# Fitting a helical minibinder to a PadR regulator

A tryptophan on a β-strand marks one side of this binding site, in a patch rich in arginine and lysine. Beside it, helices present tyrosines, a glutamate and a proline. The target is a protein containing a PadR transcription regulator N-terminal domain, and the binder is a 90-residue minibinder that meets it with two helices.

Target sequence: MRHTLCVVHPMPTDTDIFESLRQELRRGTLILAVLAQLREERYGYSLRQALSGVGVEIDEGALYPMLRRLEAQGLLASEWREEDKRKKRFYQLSSEGRAVLARLADEWRAINAALEPLLEPAPSDGHQKG

Starting binder sequence: SGLTPAQLEDKIADLTWITAEALFEKPRKAIEAAFEPKRQAIIAKYPGDGKYKERFEALEALMREEQAILLKEYNKTFKEVKKIVRKALQ

The two are predicted to dock like this:
């Protein structure tokens, strides 16, 4: 009956490709932002609000597994505390987490410095009138 | 009857987070316990006599698999709790 040029999966659009690559790019910077905000003690919702305040958005449901992973890796410490008759789990950097954050920040600065000249468009030597 | 829509959503998000994290404590421990035999198998397979990098990489991969399951199950709990909290606060 029909031979479709489409295979089992639709071809991605520019928006799908951009969004996929954007998420890959943001994943590394997201971890850095989370660690930086946890220099101060925060519970999960307050951390999400702090990240949003600096323009870093993350789904509520995605943040919890990340916090548990970072704690399992020894980068965070946490404790349960009652506040306003509710049990909240407060997170902050461990001493190892602070050291890792410092190293990651240096690495991010090095990556950023290496990439900035590559991201600039090639200069037009003024052949086009301004 | 006194909350703006933004204030209501903020309260819903805050209470949902607190409640979901508390309710997920037992399911989290169950998932971690299910992964413990797999962790011990990796340790036995890569005893550390010059193979500690292979053991480290295998344990990291297992941890990421475990975290993917935790993400899926936590999201399910979070969504269910959010619905309950929203009804309770409206």
């Amino acid at each position: 009956m029909r031979h479709t040029l489409c295979v089992v999966h639709p071809m991605p659009t520019d928006t799908d490709i951009f969004e996929s690559l954007r998420q890959e790019l943001r994943r590394g910077t997201l971890i850095l932002a989370v660690l930086a905000q946890l220099r101060e003690e925060r519970y999960g919702y307050s951390l999400r609000q702090a990240l949003s305040g600096v323009g870093v958005e993350i789904d509520e449901g995605a943040l919890y597994p990340m916090l548990r992973r970072l704690e399992a890796q020894g980068l965070l410490a946490s404790e349960w505390r009652e506040e306003d008759k509710r049990k909240k789990r407060f997170y902050q950097l461990s001493s190892e987490g602070r050291a890792v954050l410092a190293r990651l920040a240096d690495e991010w600065r090095a990556i950023n410095a290496a990439l900035e000249p590559l991201l600039e468009p090639a200069p037009s030597d003024g052949h086009q009138k301004g | 009857s006194g909350l703006t829509p933004a204030q209501l959503e903020d309260k819903i998000a805050d209470l949902t987070w607190i409640t979901a994290e508390a309710l997920f404590e037992k399911p989290r421990k169950a998932i971690e316990a299910a992964f413990e035999p797999k962790r011990q198998a990796i340790i036995a397979k890569y005893p550390g006599d010059g193979k500690y990098k292979e053991r480290f990489e295998a344990l990291e991969a297992l941890m990421r698999e475990e975290q993917a399951i935790l993400l899926k199950e936590y999201n399910k709990t979070f969504k269910e709790v959010k619905k309950i909290v929203r009804k309770a606060l409206q």

Every verdict on binding here, like every structure, comes from prediction rather than measurement.

In the starting model, binder helix 1 runs from target Y43 and Y45, past the strand residues W80, R86 and K88, toward R68. Helix 2 lies along the target helix that carries E60, Y64, P65 and R69. Each variant is compared with the baseline, the best design so far.

## Where the two helices rest on the target

The binder substitution I18K ranks far lower than the starting design. I18, on helix 1, nestles against target Y43, R86 and K88, whereas the lysine variant has no reliably predicted binding mode. The carbon stems of arginine and lysine make a good surface for a hydrophobic side chain, but their charged tips probably repel another lysine.

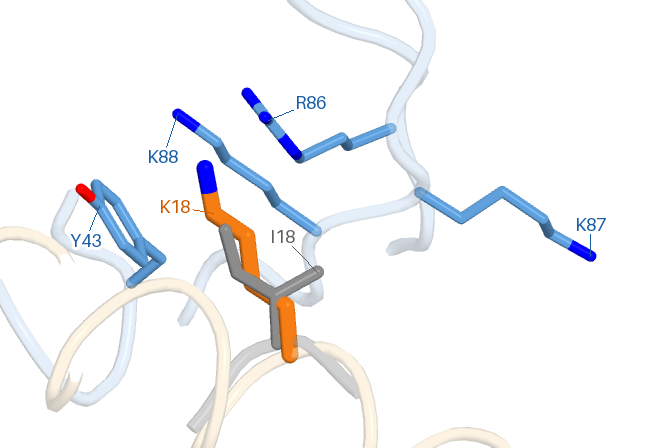
I18K is laid onto the earlier pose, with the old side chain in gray, the new one in orange and target Y43, R86, K87 and K88 in blue. These views use one predicted model apiece and draw its polar contacts as dashes; the discussion ignores those that don't recur across predictions.

At the same position, I18Y also ranks far lower, and its placement on the target is uncertain. Tyrosine is neutral, so charge cannot explain both results. Together they suggest a space suited to a compact, nonpolar side chain.

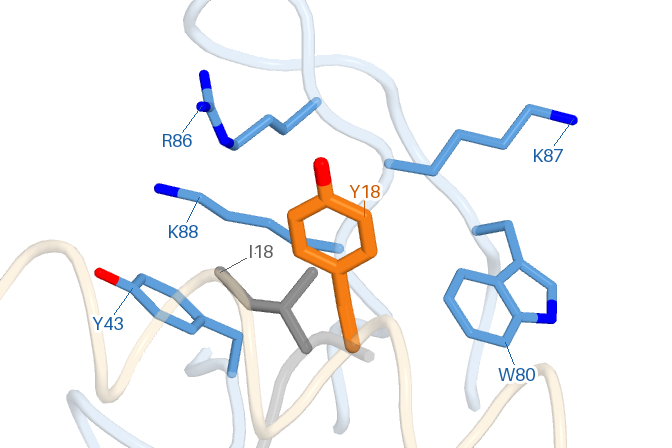
I18Y is shown with target Y43, W80, R86, K87 and K88.

Combining I31V on helix 1 with Q67N on helix 2 drops the rank sharply. Binder I31 has no consistent target contact, while Q67 rests on target R69. With both shortened by a carbon, no dependable complex emerges. Either reduced reach at the interface or looser packing within the binder could be responsible.

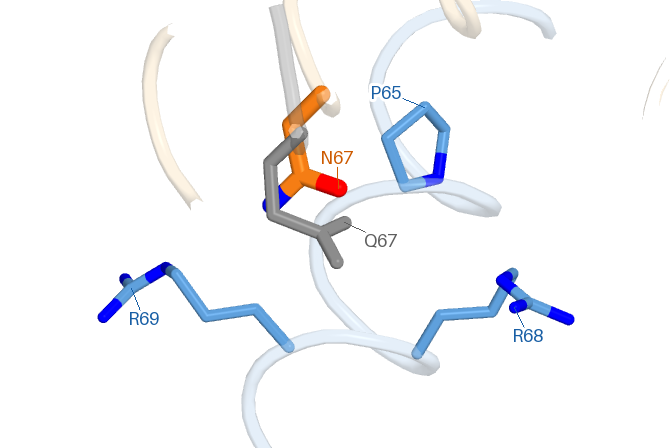
Q67N is shown with target P65, R68 and R69.

## Along helix 1

D14F ranks far below the baseline. Binder D14 hydrogen-bonds to target Y43 and lies against both Y43 and Y45. Phenylalanine adds bulk and cannot make that bond, which may be why the variant finds no convincing position on the target.

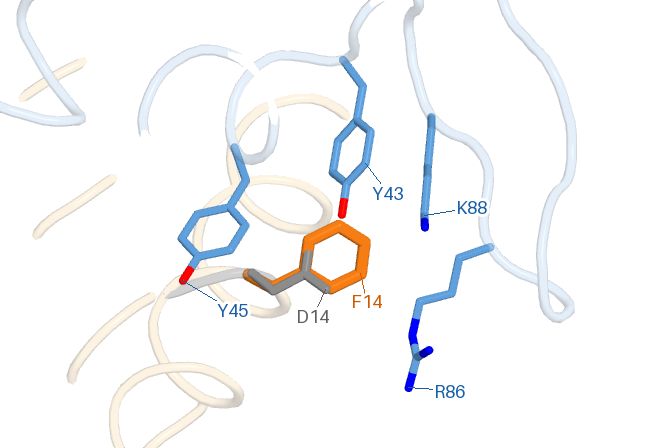
D14F is laid onto the earlier pose beside target Y43, Y45, R86 and K88.

With R28K, the rank is again far lower. Binder R28 leans on target R68, close to the positive charges of both R68 and R89. Lysine has the same charge, yet the predicted complex becomes unreliable. One possibility is that arginine's flat guanidinium group stacks against another arginine in a way that lysine's tip cannot.

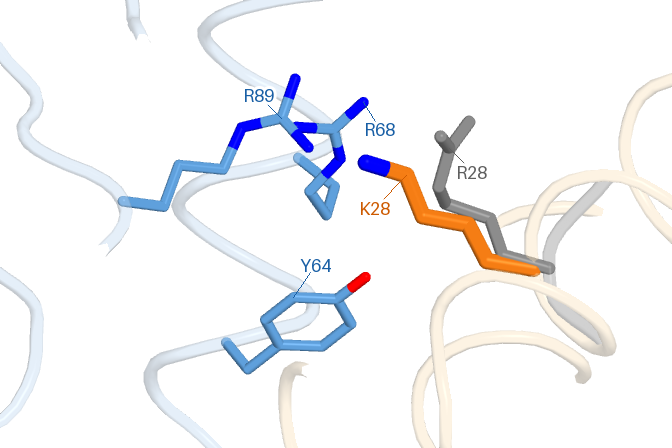
R28K is laid onto the earlier pose near target Y64, R68 and R89.

F24M ranks higher and becomes the baseline. Both the old and new side chains press against target Y64, so the contacts alone do not explain the gain. Flexible methionine may fit around the tyrosine more easily than a rigid ring does.

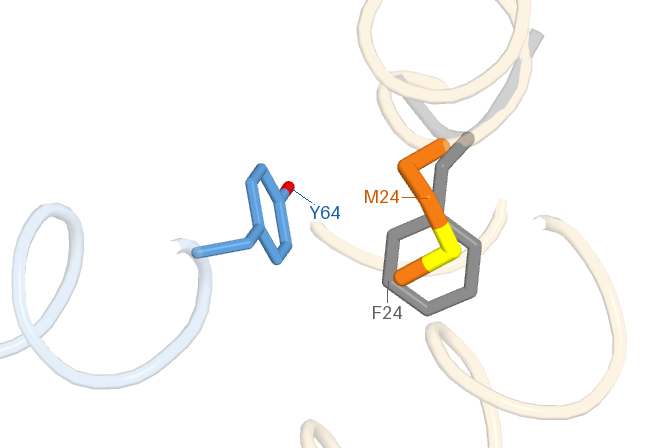
F24M is shown with target Y64.

D10N ranks far lower than this new baseline. Binder D10 makes backbone and side-chain hydrogen bonds with target Y45, while the asparagine variant cannot be placed with confidence. The two residues are similar in size, which suggests that the carboxylate matters, perhaps as the stronger hydrogen-bond acceptor.

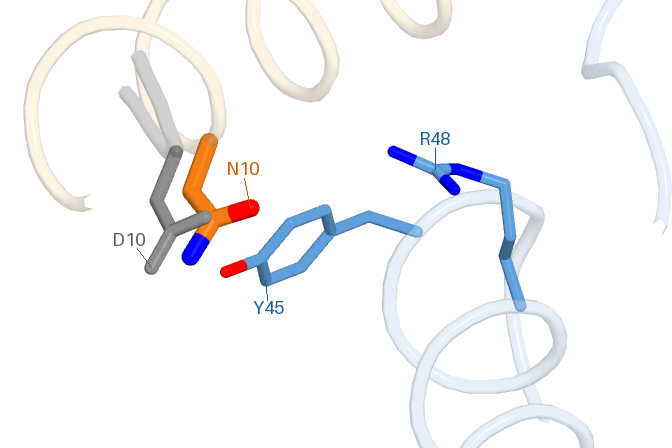
D10N is shown with target Y45 and R48.

The substitution E21V lowers the rank. Binder E21 lies against target Y64 and R89 and hydrogen-bonds to Y91. Valine keeps the Y64 contact and touches target W80, but gives up R89 and Y91.

Nearby, binder E25 loses its salt bridge to target R89, binder R28 is no longer close to that arginine's like charge, and binder E32 pairs with target R68. The rearrangement apparently does not make up for the lost polar contacts, and E21 stays.

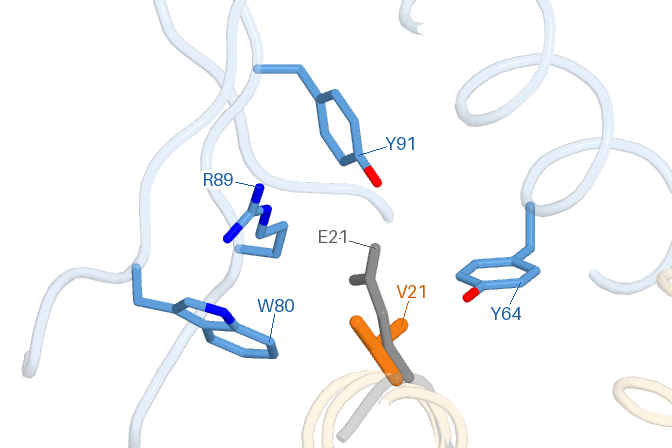
E21V is shown with target Y64, W80, R89 and Y91.

L15W falls far below the baseline. Binder L15 rests against target R86, and with tryptophan there the model settles on no trustworthy arrangement. An indole ring can stack well on arginine, but here it may be too large to reach a suitable orientation.

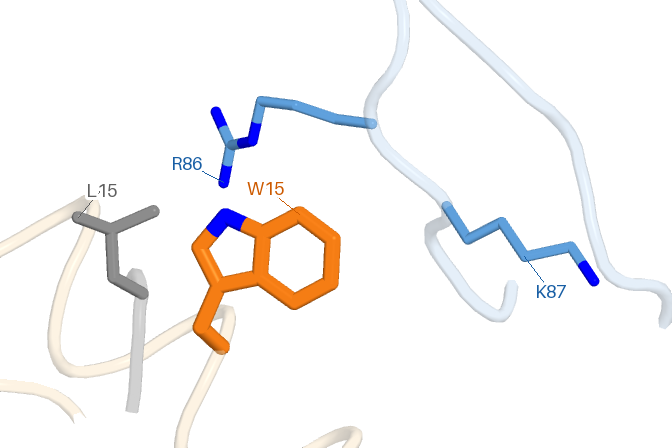
L15W is shown with target R86 and K87.

D14E ranks higher and is carried forward with F24M. Glutamate keeps the hydrogen bond to target Y43 and the packing against Y43 and Y45, and it adds a salt bridge to K88. Elsewhere, binder D10 loses a hydrogen bond to target Y45, and binder L71 loses contact with target P65.

The extra methylene probably brings the charge within reach of the lysine. Read alongside D14F, this suggests that the position accepts a longer side chain when the acidic tip is kept.

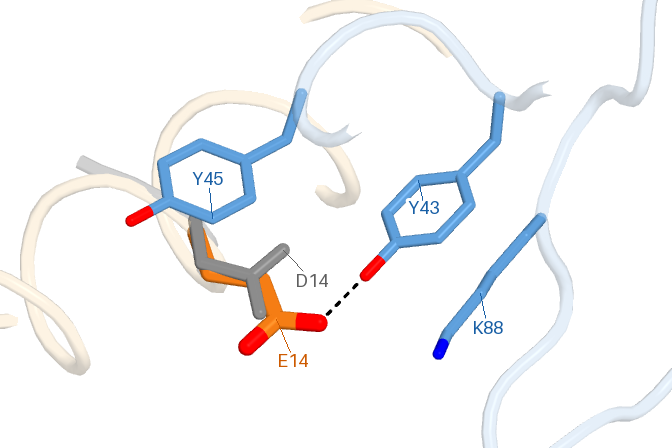
D14E is shown with target Y43, Y45 and K88.

The W17R variant ranks far lower. Binder W17 spans target G44, Y45, E60, L63 and Y64, linking two target helices, while the arginine variant has no well-defined binding mode. Although arginine could in principle pair with E60, it probably cannot replace the broad, mostly nonpolar face of the indole.

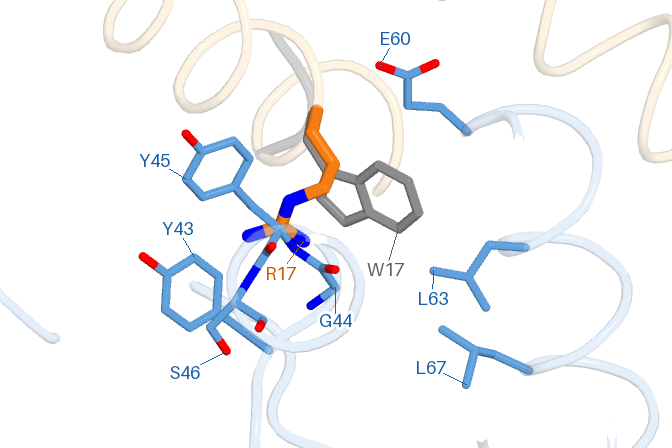
W17R is laid onto the earlier pose among target residues including G44, Y45, E60, L63 and L67.

## The strand edge and helix 2

Together, A22Q and N75S rank higher, and both enter the baseline. On helix 1, Q22 keeps alanine's contact with target W80 and adds a hydrogen bond to the backbone of K87. On helix 2, residue 75 only grazes target G61, before and after. Binder I18 also picks up contact with target R86 and binder E25 hydrogen-bonds to W80, while binder E14 loses its packing against Y43.

The new bond to the strand is a plausible source of the gain, but neither substitution is tested alone.

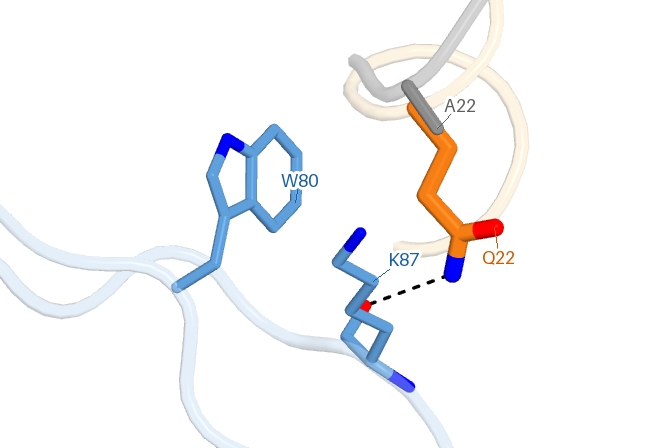
A22Q is shown with target W80 and K87.

Y74S raises the rank and is kept. Binder Y74 lies against target E60, G61 and Y64. The much smaller serine hydrogen-bonds to the backbone of G61 and fits against G61 and P65. Glycine leaves its backbone accessible, which suits a short polar partner.

Binder W17 gains contact with target Y64 and L67, and binder E14 packs against Y43 again, so removing the ring may let the binder seat differently. The rank rises despite the loss of a salt bridge from binder E32 to target R68, and of hydrogen bonds from binder E25 to W80 and binder Q67 to the P65 backbone.

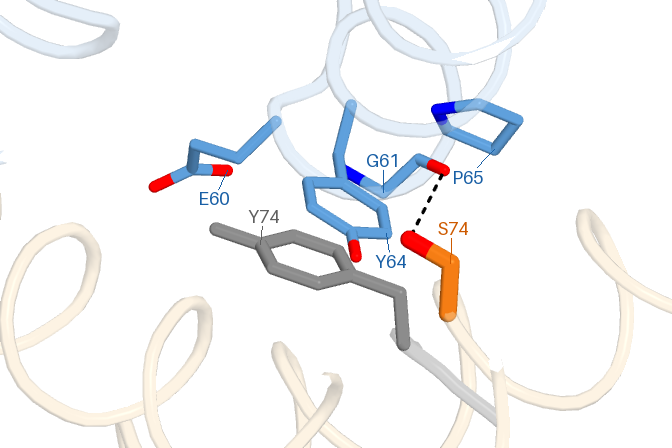
Y74S is shown with target E60, G61, Y64 and P65.

K82R ranks about level with the baseline, so lysine stays. Either residue at this helix 2 position forms a salt bridge with target E60, and the shape of the positive group seems to matter little.

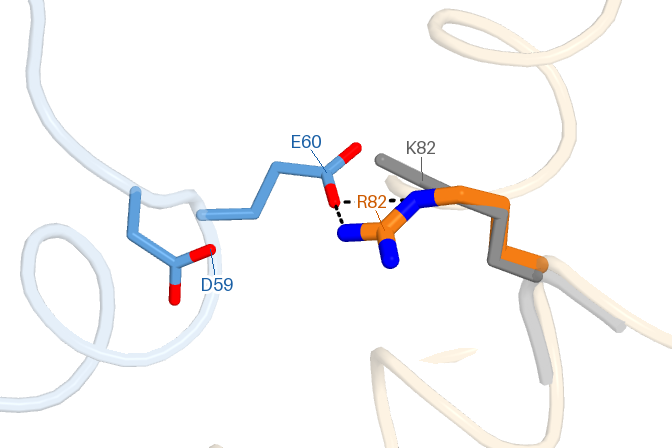
K82R is shown with target D59 and E60.

Q67D leaves the rank essentially unchanged and is not retained. Where glutamine rests on target R69, aspartate forms a salt bridge, and binder E66 pairs with R69 too. Salt bridges often bring little net gain because the charges must shed water to meet. Since aspartate is as short as asparagine, shortening residue 67 is unlikely by itself to explain the earlier I31V and Q67N result.

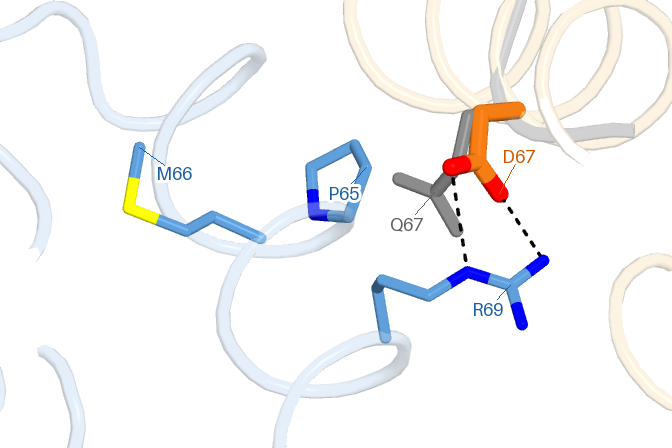
Q67D is shown with target P65, M66 and R69.

M63Q also ranks about the same, and the baseline stands. Binder M63 touches target R69 and Q73, while glutamine touches only R69. The Q73 contact appears to contribute little.

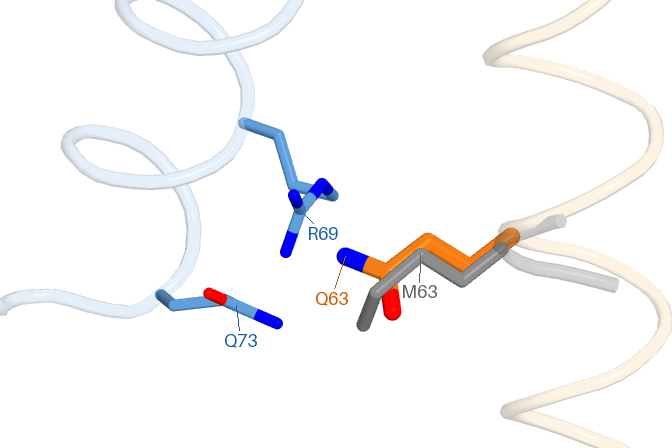
M63Q is shown with target R69 and Q73.

## The interface as a whole

The best design carries D14E, A22Q, F24M, Y74S and N75S. It ranks far higher than the start, and its interface is predicted with confidence.

Final binder sequence: SGLTPAQLEDKIAELTWITAEQLMEKPRKAIEAAFEPKRQAIIAKYPGDGKYKERFEALEALMREEQAILLKESSKTFKEVKKIVRKALQ

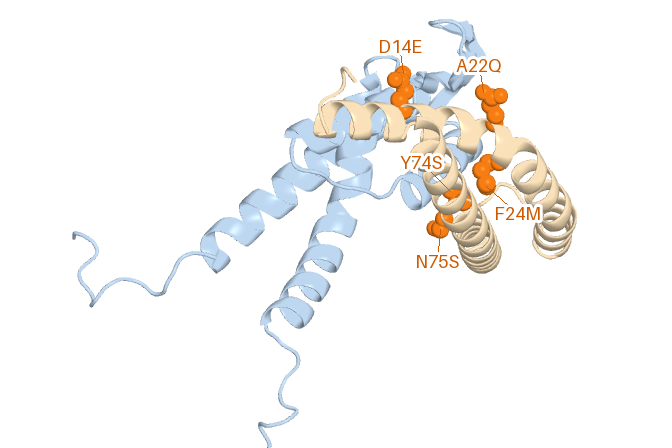
The final complex shows the target in pale blue and the binder in pale orange, with side chains that differ from the start as orange spheres.

On binder helix 1, the predictions favor a closely fitted nonpolar center: tryptophan at 17 across the target helices, aliphatic residues at 15 and 18 against the basic strand, and methionine at 24 on target Y64. Around it they favor acids, with aspartate at 10, glutamate at 14 reaching target Y43 and K88, and glutamate at 21 bonding to Y91. Arginine is preferred to lysine at 28. Glutamine at 22 reaches the target backbone, though it is supported only jointly with N75S.

On helix 2, they favor a small hydrogen-bonding residue at 74 facing target G61, flanked in the model by nonpolar binder L70, L71 and F78. Positions 63, 67 and 82 each tolerate an alternative. The changes to avoid are positive charge at 17 or 18, aromatic bulk at 14, 15 or 18, and loss of the carboxylate at 10, 14 or 21.